# Reading the interface between a minibinder and a DUF4304 protein

The target is a DUF4304 domain-containing protein from the Bacteroidota/Chlorobiota group.

Target sequence: MKWSKLKKTIEDKFADCLKDRVHIYTTRYTTGSYFMVRSWITIDKEEIANFSTPENSSKYGWNTPDIDKRIEPEERTEGQAVEKGEFSGYDFTDACFEYLNLNIDAALESENPIIRSFAMLDRRLGKRRLKLLRDQDSSDLHPLVFRMLNFRLQCEKIN

Starting binder sequence: NEFERQRFARRHRELEDIFKFLVELAIKAAGGDTEKAARVIKELTRQYREKVRALRAKFADALQ

A model of the two together, with the target as the first chain:
Amino acid sequence: MKWSKLKKTIEDKFADCLKDRVHIYTTRYTTGSYFMVRSWITIDKEEIANFSTPENSSKYGWNTPDIDKRIEPEERTEGQAVEKGEFSGYDFTDACFEYLNLNIDAALESENPIIRSFAMLDRRLGKRRLKLLRDQDSSDLHPLVFRMLNFRLQCEKIN
Amino acid sequence: NEFERQRFARRHRELEDIFKFLVELAIKAAGGDTEKAARVIKELTRQYREKVRALRAKFADALQ
């Protein structure tokens, strides 16, 4: 599946209140003797998360932790949805392909923060469940998931 | 099954990109010392082969 079709398919799963406000991107280009894969998310044309393969490789080399164990809480930067090098561009695109094959319950329960963040934006996640998520303790949510949940609640006008 | 084959292909491509990146860093870090670069690259190549083998083992059913 080409990127343009994958992008459209994923963005079409987002709730109507988010129409044209959240976009996902990826690019693959050469630098030096290797390819660079970078993905990113925008909200209202502002980049809010970056998924860079060379930053990820510089940070972890071969020893990339499991997708849910990349950053210790004390290493988190206030206001950042993802940390520099936390995820590669491949982490992002792999999450995109996996998410397409998940029902909403599986997406909400994924240990992959990228998939869970898509689930927060997904039209299959209705207002009743959004209110339950609003009322849950969010202190353990990955910052990207938290950012998307709050944006979705704002757009649905759920206070 | 085809989903798992494609997942394997993406993970393998990631290992290739990391390998090429780490080789380039090793050459730069050697600063023209070709024997030092060669030793680091030989170890990186061994590690790469181990990681590909482990990845293939993880996806063995899908690759049959």
């Amino acid at each position: 599946m080409k990127w343009s079709k994958l992008k459209k398919t994923i963005e079409d799963k987002f709730a109507d209140c988010l129409k044209d406000r959240v976009h996902i991107y990826t690019t693959r280009y050469t630098t030096g003797s290797y390819f660079m894969v970078r993905s990113w998310i925008t909200i209202d044309k502002e980049e809010i998360a970056n998924f860079s393969t060379p930053e990820n490789s510089s940070k972890y080399g071969w020893n990339t932790p499991d997708i849910d164990k990349r950053i210790e809480p004390e290493e988190r930067t206030e206001g950042q949805a993802v940390e520099k090098g936390e995820f590669s561009g491949y982490d992002f695109t792999d999450a995109c392909f996996e998410y397409l094959n998940l029902n909403i319950d599986a997406a909400l329960e994924s240990e992959n923060p990228i998939i869970r963040s898509f689930a927060m934006l997904d039209r299959r996640l209705g207002k009743r469940r959004l209110k339950l998520l609003r009322d849950q303790d969010s202190s353990d949510l990955h910052p990207l998931v938290f950012r998307m949940l709050n944006f979705r609640l704002q757009c649905e006008k759920i206070n | 099954n085809e989903f798992e084959r494609q997942r394997f292909a993406r993970r393998h491509r990631e290992l290739e990109d990391i390998f090429k990146f780490l080789v380039e860093l090793a050459i730069k870090a050697a600063g023209g010392d070709t024997e030092k670069a060669a030793r680091v690259i030989k170890e990186l190549t061994r590690q790469y082969r181990e990681k590909v083998r482990a990845l293939r083992a993880k996806f063995a059913d899908a690759l049959q």

All structures and binding effects here are model predictions, and experiments might show something different.

## The binder's helices against target Arg28 and Trp62

The first variant changes arginine 10 to alanine and arginine 13 to leucine. The predicted verdict is a binder equivalent to the starting design, which remains our reference. In the binder's first helix, Ala10 gives up a salt bridge to target Asp94, while Leu13 replaces a charge repulsion with target Arg28 by packing against Arg28 and Tyr90. A loss and a gain may be cancelling.

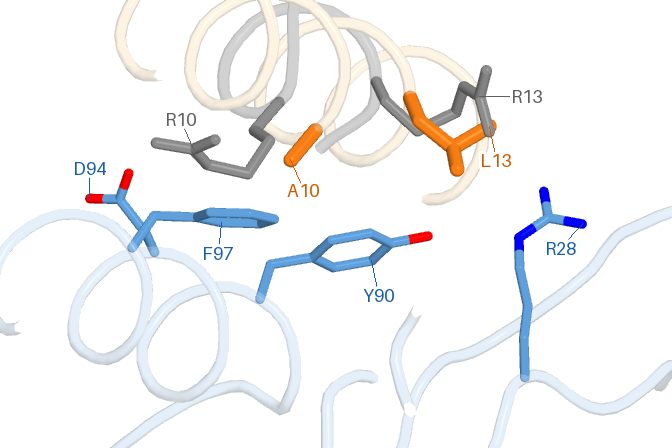
Arginine 10 to alanine and arginine 13 to leucine near target Arg28, Tyr90, Asp94 and Phe97, with old side chains gray, new ones orange and target residues blue. Here and below, any dashes link polar atoms that lie close in one sampled model; the description keeps to bonds found in a majority of the models.

After mutating isoleucine 18 to asparagine and tyrosine 48 to tryptophan, the binder is predicted to hold the target more loosely than the reference does. The original residues, one on each helix, both lie against target Trp62. The variant cannot be placed reliably, so lost hydrophobic contact at 18 and crowding at 48 are only possibilities.

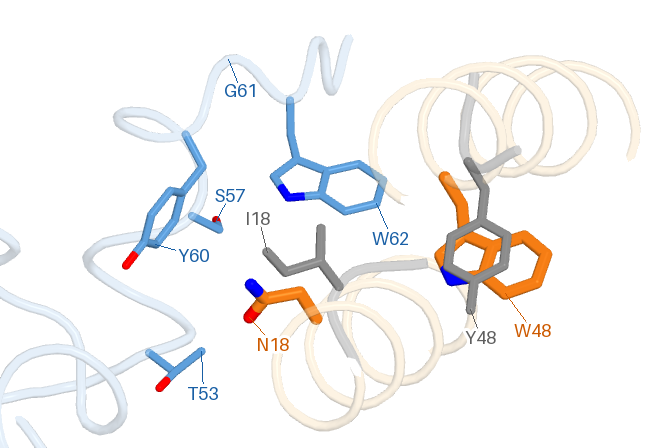
Isoleucine 18 to asparagine and tyrosine 48 to tryptophan, near target Ser57, Gly61 and Trp62.

The variant with arginine 13 to proline and leucine 44 to phenylalanine shows poorer predicted binding. Binder Arg13 sits near target Arg28, and binder Leu44 touches target Trp62, but their replacements yield no dependable complex. Proline tends to disrupt helices, although its effect cannot be separated from that of the bulkier phenylalanine.

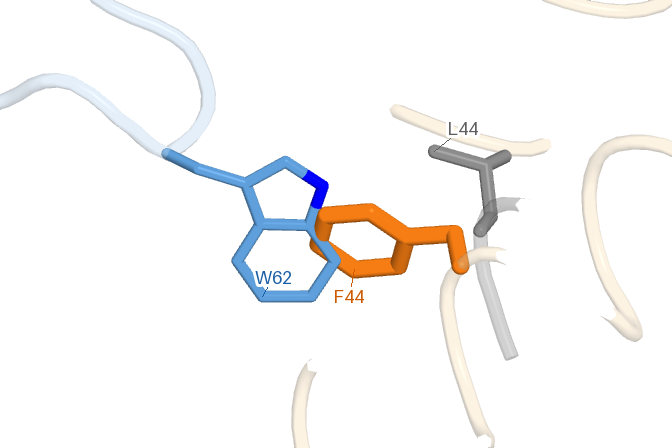
Leucine 44 to phenylalanine beside target Trp62, with the variant laid onto the reference's pose.

Mutating leucine 22 to aspartate should make binding weaker. The leucine rests on target Gly61 and Trp62. The variant's position on the target is uncertain, but putting a charge into this nonpolar contact is plausibly costly.

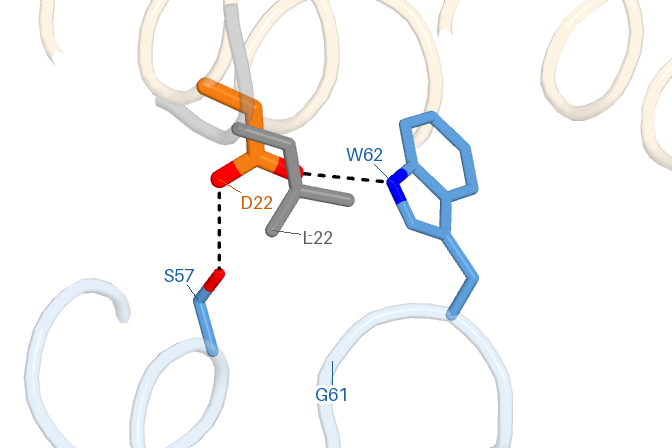
Leucine 22 to aspartate, near target Ser57, Gly61 and Trp62.

With arginine 7 to lysine and arginine 13 to glutamate, predicted binding surpasses that of the reference. Binder Lys7 still touches target Asp94 but loses the salt bridge. Binder Glu13 forms a salt bridge with target Arg28 and a hydrogen bond to target Tyr90. Turning repulsion into attraction is an appealing explanation, though neither mutation is tested alone. Both pass into the new reference.

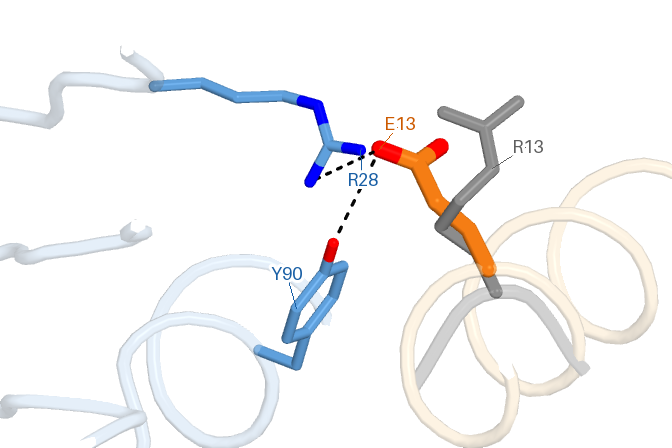
Arginine 13 to glutamate, near target Arg28 and Tyr90.

Next comes tyrosine 48 to serine. The computed verdict is an equivalent binder, and the reference keeps its tyrosine. Serine still touches target Trp62 from the second helix, while other contacts shift, including the loss of binder Gln47's hydrogen bond to that tryptophan. The large ring at 48 appears dispensable.

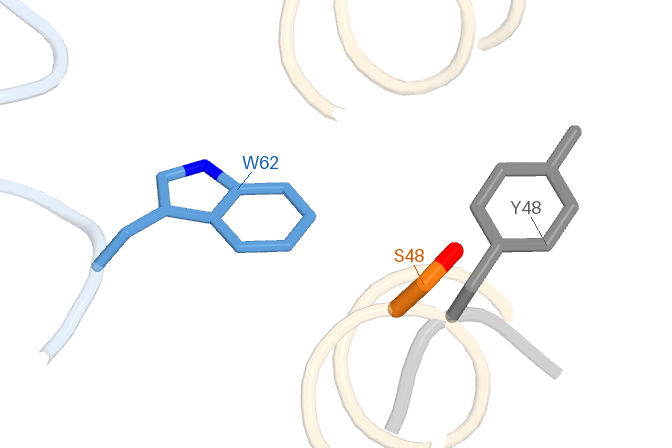
Tyrosine 48 to serine, beside target Trp62.

## Along the first helix, from target Phe35 to Phe97

After mutating aspartate 17 to glutamine, the binder is expected to grip the target more tightly than the reference does. Aspartate pairs with target Arg28 and hydrogen-bonds to target Tyr90. Glutamine instead lies against target Tyr34 and Phe35 and hydrogen-bonds to the Phe35 backbone. With binder Glu13 already engaging the arginine, a longer, neutral side chain that reaches the strand may be worth more than another acid. This variant becomes the reference.

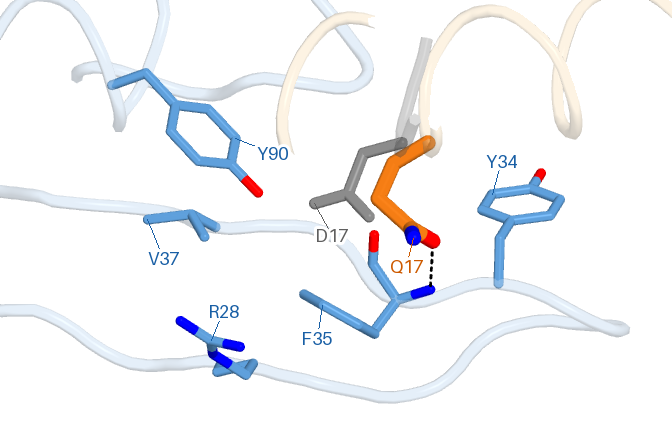
Aspartate 17 to glutamine, near target Arg28, Tyr34, Phe35 and Tyr90.

The glutamate 13 to serine variant shows far poorer predicted binding. Short, uncharged serine loses the salt bridge to target Arg28 and the hydrogen bond to target Tyr90, and only grazes target Phe35. This single mutation isolates the value of binder Glu13, which may matter especially now that position 17 carries no charge.

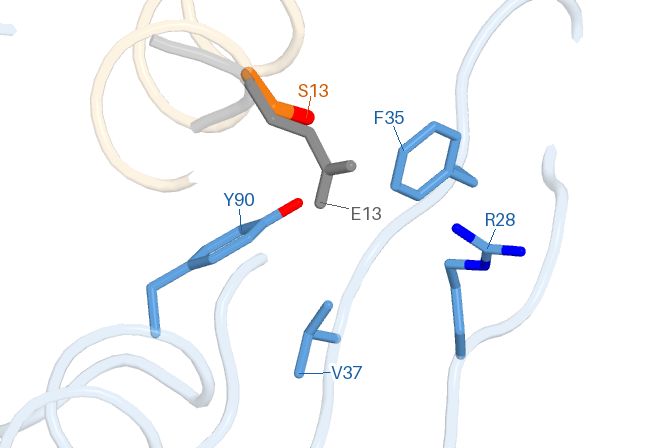
Glutamate 13 to serine, near target Arg28, Phe35 and Tyr90.

Changing phenylalanine 3 to isoleucine and lysine 7 to asparagine should weaken binding. Near the binder's N terminus, Phe3 covers Phe97, Glu98 and Asn101 on a target helix, and Lys7 touches target Asp94. Neither smaller replacement keeps a lasting contact, and binder Arg11 also loses its salt bridges. This end of the helix probably needs side chains with reach.

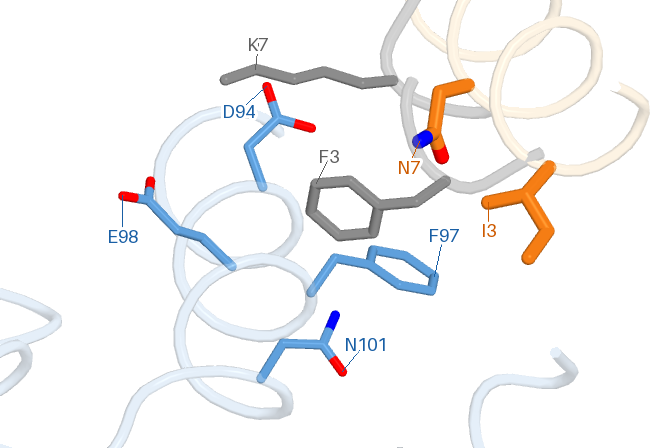
Phenylalanine 3 to isoleucine and lysine 7 to asparagine, near target Asp94, Phe97, Glu98 and Asn101.

## The middle of the first helix, facing target Tyr90 and Tyr34

Now take glutamate 14 to lysine with isoleucine 18 to methionine. The predicted verdict is an equivalent binder, so neither is kept. Binder Lys14 loses glutamate's hydrogen bond to target Ser88 but stays against Tyr90, while binder Met18 keeps target Trp62 and adds Gly61. Either the charge reversal costs little or methionine compensates for it.

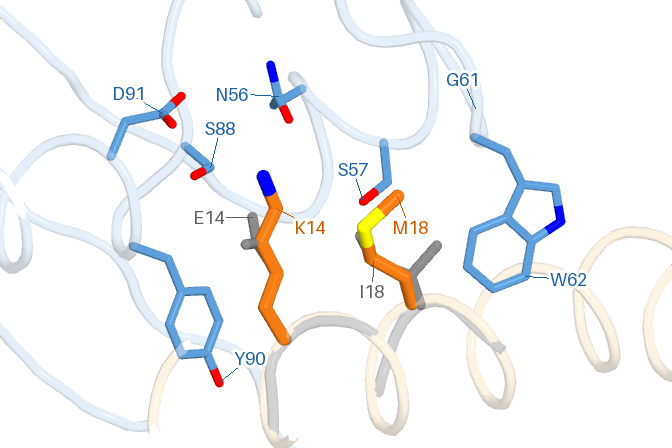
Glutamate 14 to lysine and isoleucine 18 to methionine, near target Gly61, Trp62, Ser88 and Tyr90.

After mutating glutamate 14 to aspartate and isoleucine 18 to methionine, the binder is modelled as holding on far more loosely than the reference. Binder Asp14 also touches target Tyr90 without bonding to Ser88, and binder Met18 stays on target Trp62. This variant differs from the previous one only at 14, so aspartate fares much worse there than lysine. Length may matter more than charge, though the contacts do not explain so large a gap.

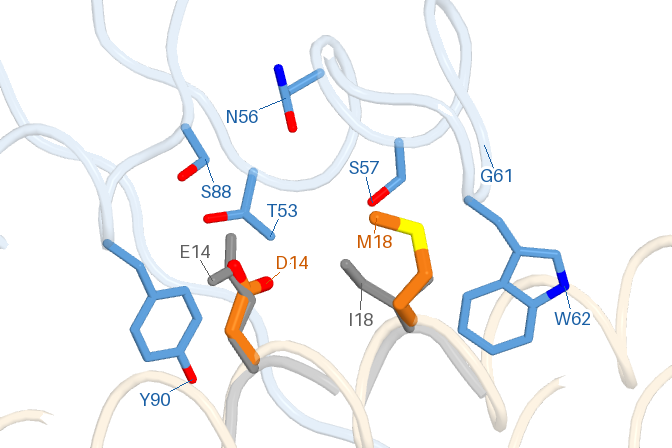
Glutamate 14 to aspartate and isoleucine 18 to methionine, near target Trp62, Ser88 and Tyr90.

The variant with glutamate 13 to glutamine and phenylalanine 21 to proline shows far poorer computed binding. No trustworthy arrangement of the complex emerges, so we reason from chemistry. Glutamine cannot keep the salt bridge to target Arg28. Proline removes a ring that contacts target Tyr34, Met36 and Ser57, and may also kink the helix.

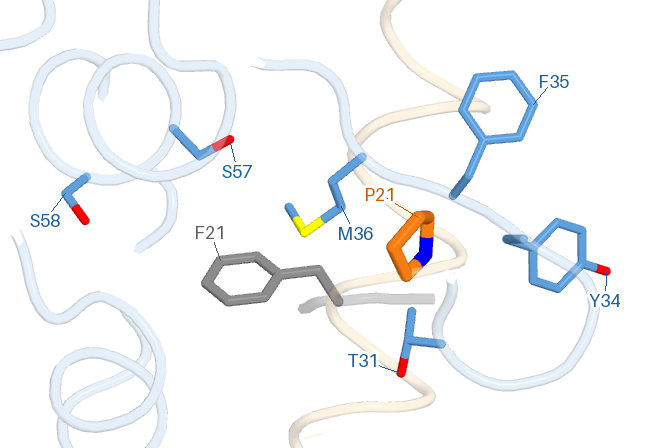
Phenylalanine 21 to proline, near target Tyr34, Met36 and Ser57.

Changing phenylalanine 21 to methionine should make binding tighter. Methionine keeps the contacts with target Tyr34 and Met36 but leaves target Ser57, which binder Ile18 now touches. A flexible hydrophobic chain may fit against the strand more comfortably than a rigid ring. Met21 joins the reference.

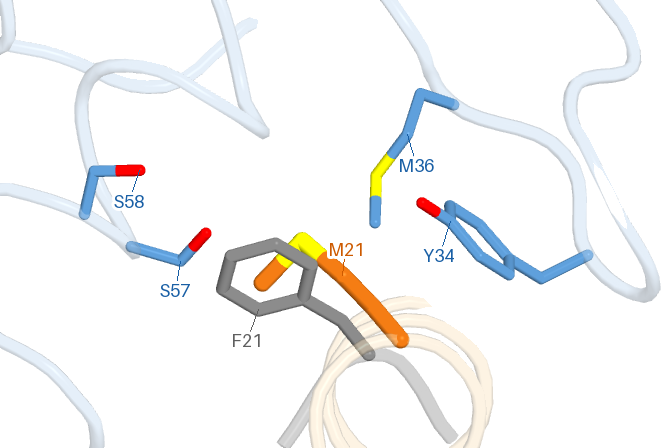
Phenylalanine 21 to methionine, near target Tyr34, Met36 and Ser57.

With glutamine 17 to phenylalanine and methionine 21 to phenylalanine, predicted binding resembles that of the reference, which stays unchanged. Binder Phe17 loses the backbone hydrogen bond but spreads over target Tyr34, Phe35, Met36, Thr53 and Pro54, while binder Phe21 lies on target Ser57 and Ser58. Since methionine is favored at 21 when tested alone, the broader packing at 17 may offset its removal.

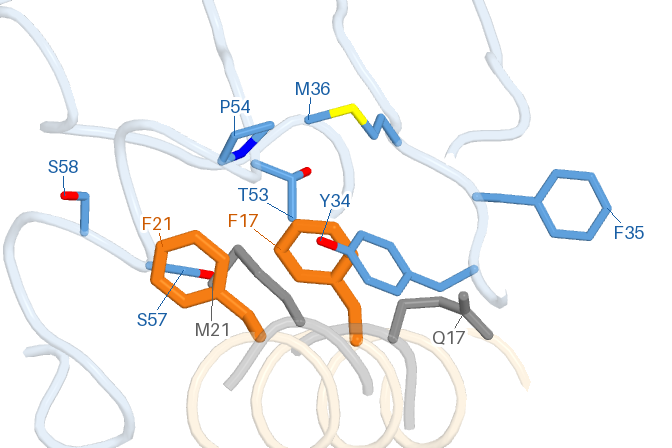
Glutamine 17 and methionine 21, each to phenylalanine, near target Tyr34, Phe35, Met36, Pro54 and Ser57.

## Around target Asp94, Trp62 and Ser88

Consider phenylalanine 3 to tryptophan with arginine 11 to lysine. The predicted verdict is a severely impaired binder. Binder Trp3 keeps target Phe97 and trades Glu98 for Asn101. Binder Lys11 retains the salt bridge to target Asp94 but loses Asp91 and Tyr90. Arginine's broad guanidinium group may span neighboring acids better than lysine can, although the larger ring at 3 could share the blame.

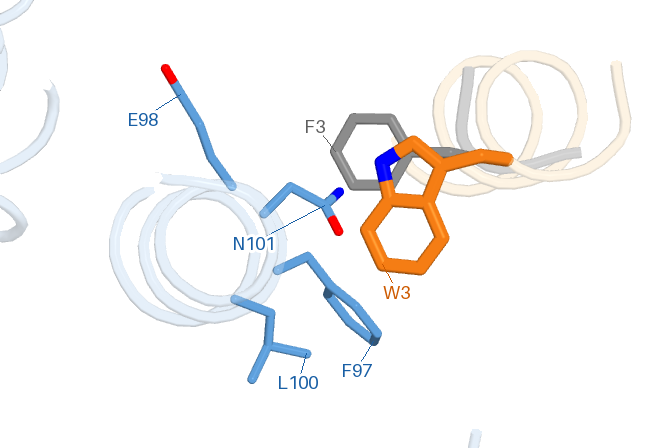
Phenylalanine 3 to tryptophan, near target Phe97, Glu98 and Asn101.

After mutating leucine 44 to glutamine and glutamine 47 to tyrosine, the binder is predicted to hold the target more tightly than the reference does. On the second helix, Leu44 hardly reaches target Trp62, whereas Gln44 hydrogen-bonds to it. Binder Tyr47 gives up its predecessor's hydrogen bond and sets an aromatic side chain against the same tryptophan. This division of polar and packing roles may suit the loop better, and the mutations are carried forward as a pair.

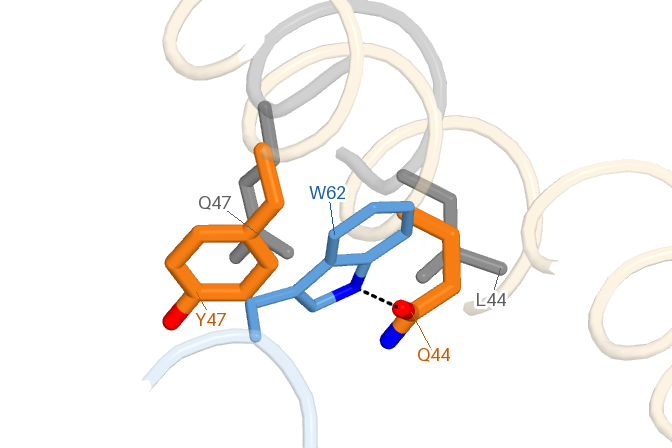
Leucine 44 to glutamine and glutamine 47 to tyrosine, beside target Trp62.

The glutamate 14 to leucine variant shows much poorer predicted binding. Leucine stays on target Tyr90 but cannot hydrogen-bond to Ser88, and binder Lys7 and Arg11 lose some packing. Lysine also lacks that bond yet is tolerated alongside Met18, so the bond alone is an unlikely explanation. A need for a long side chain with a polar tip would fit every residue tried at 14.

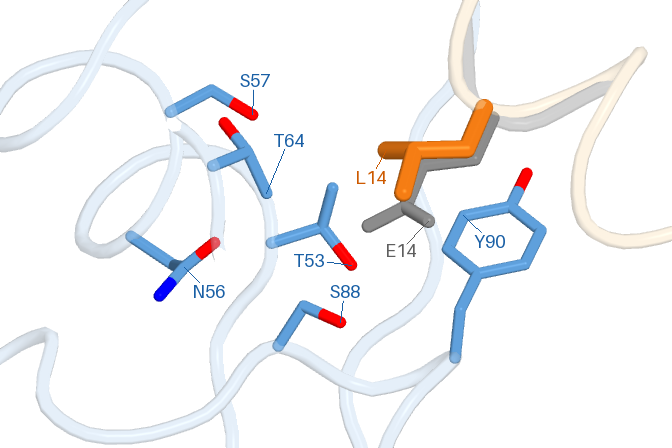
Glutamate 14 to leucine, near target Asn56, Ser88 and Tyr90.

## The interface as a whole

The best design carries arginine 7 to lysine, arginine 13 to glutamate, aspartate 17 to glutamine, phenylalanine 21 to methionine, leucine 44 to glutamine and glutamine 47 to tyrosine. It is predicted to bind far better than the start, with a confidently modelled interface.

Final binder sequence: NEFERQKFARRHEELEQIFKMLVELAIKAAGGDTEKAARVIKEQTRYYREKVRALRAKFADALQ

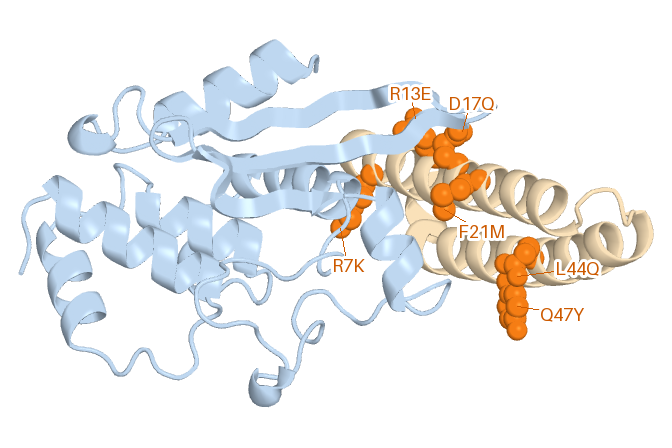
The final complex, with the target pale blue, the binder pale orange and side chains that differ from the start as orange spheres.

The predictions favor a first helix that complements the target's charges: glutamate at binder position 13 for target Arg28, and arginines at 10 and 11 for the acidic patch of target Asp91 and Asp94. Binder position 14 appears to need a long, polar side chain beside target Tyr90. Binder Phe3 and Lys7 reach target Phe97 and Asp94, though the evidence at 3, 7, 10 and 11 comes only from paired mutations.

Along the target strand from Tyr34 to Met36, the predictions prefer glutamine over aspartate at binder position 17 and methionine over phenylalanine at 21. Around target Trp62, they favor hydrophobic binder residues at 18 and 22 together with the Gln44 and Tyr47 pair, while 48 tolerates a small side chain.

They argue against serine at binder position 13, aspartate or leucine at 14, aspartate at 22, and shortening 3 and 7 together. Proline in the first helix is probably also best avoided.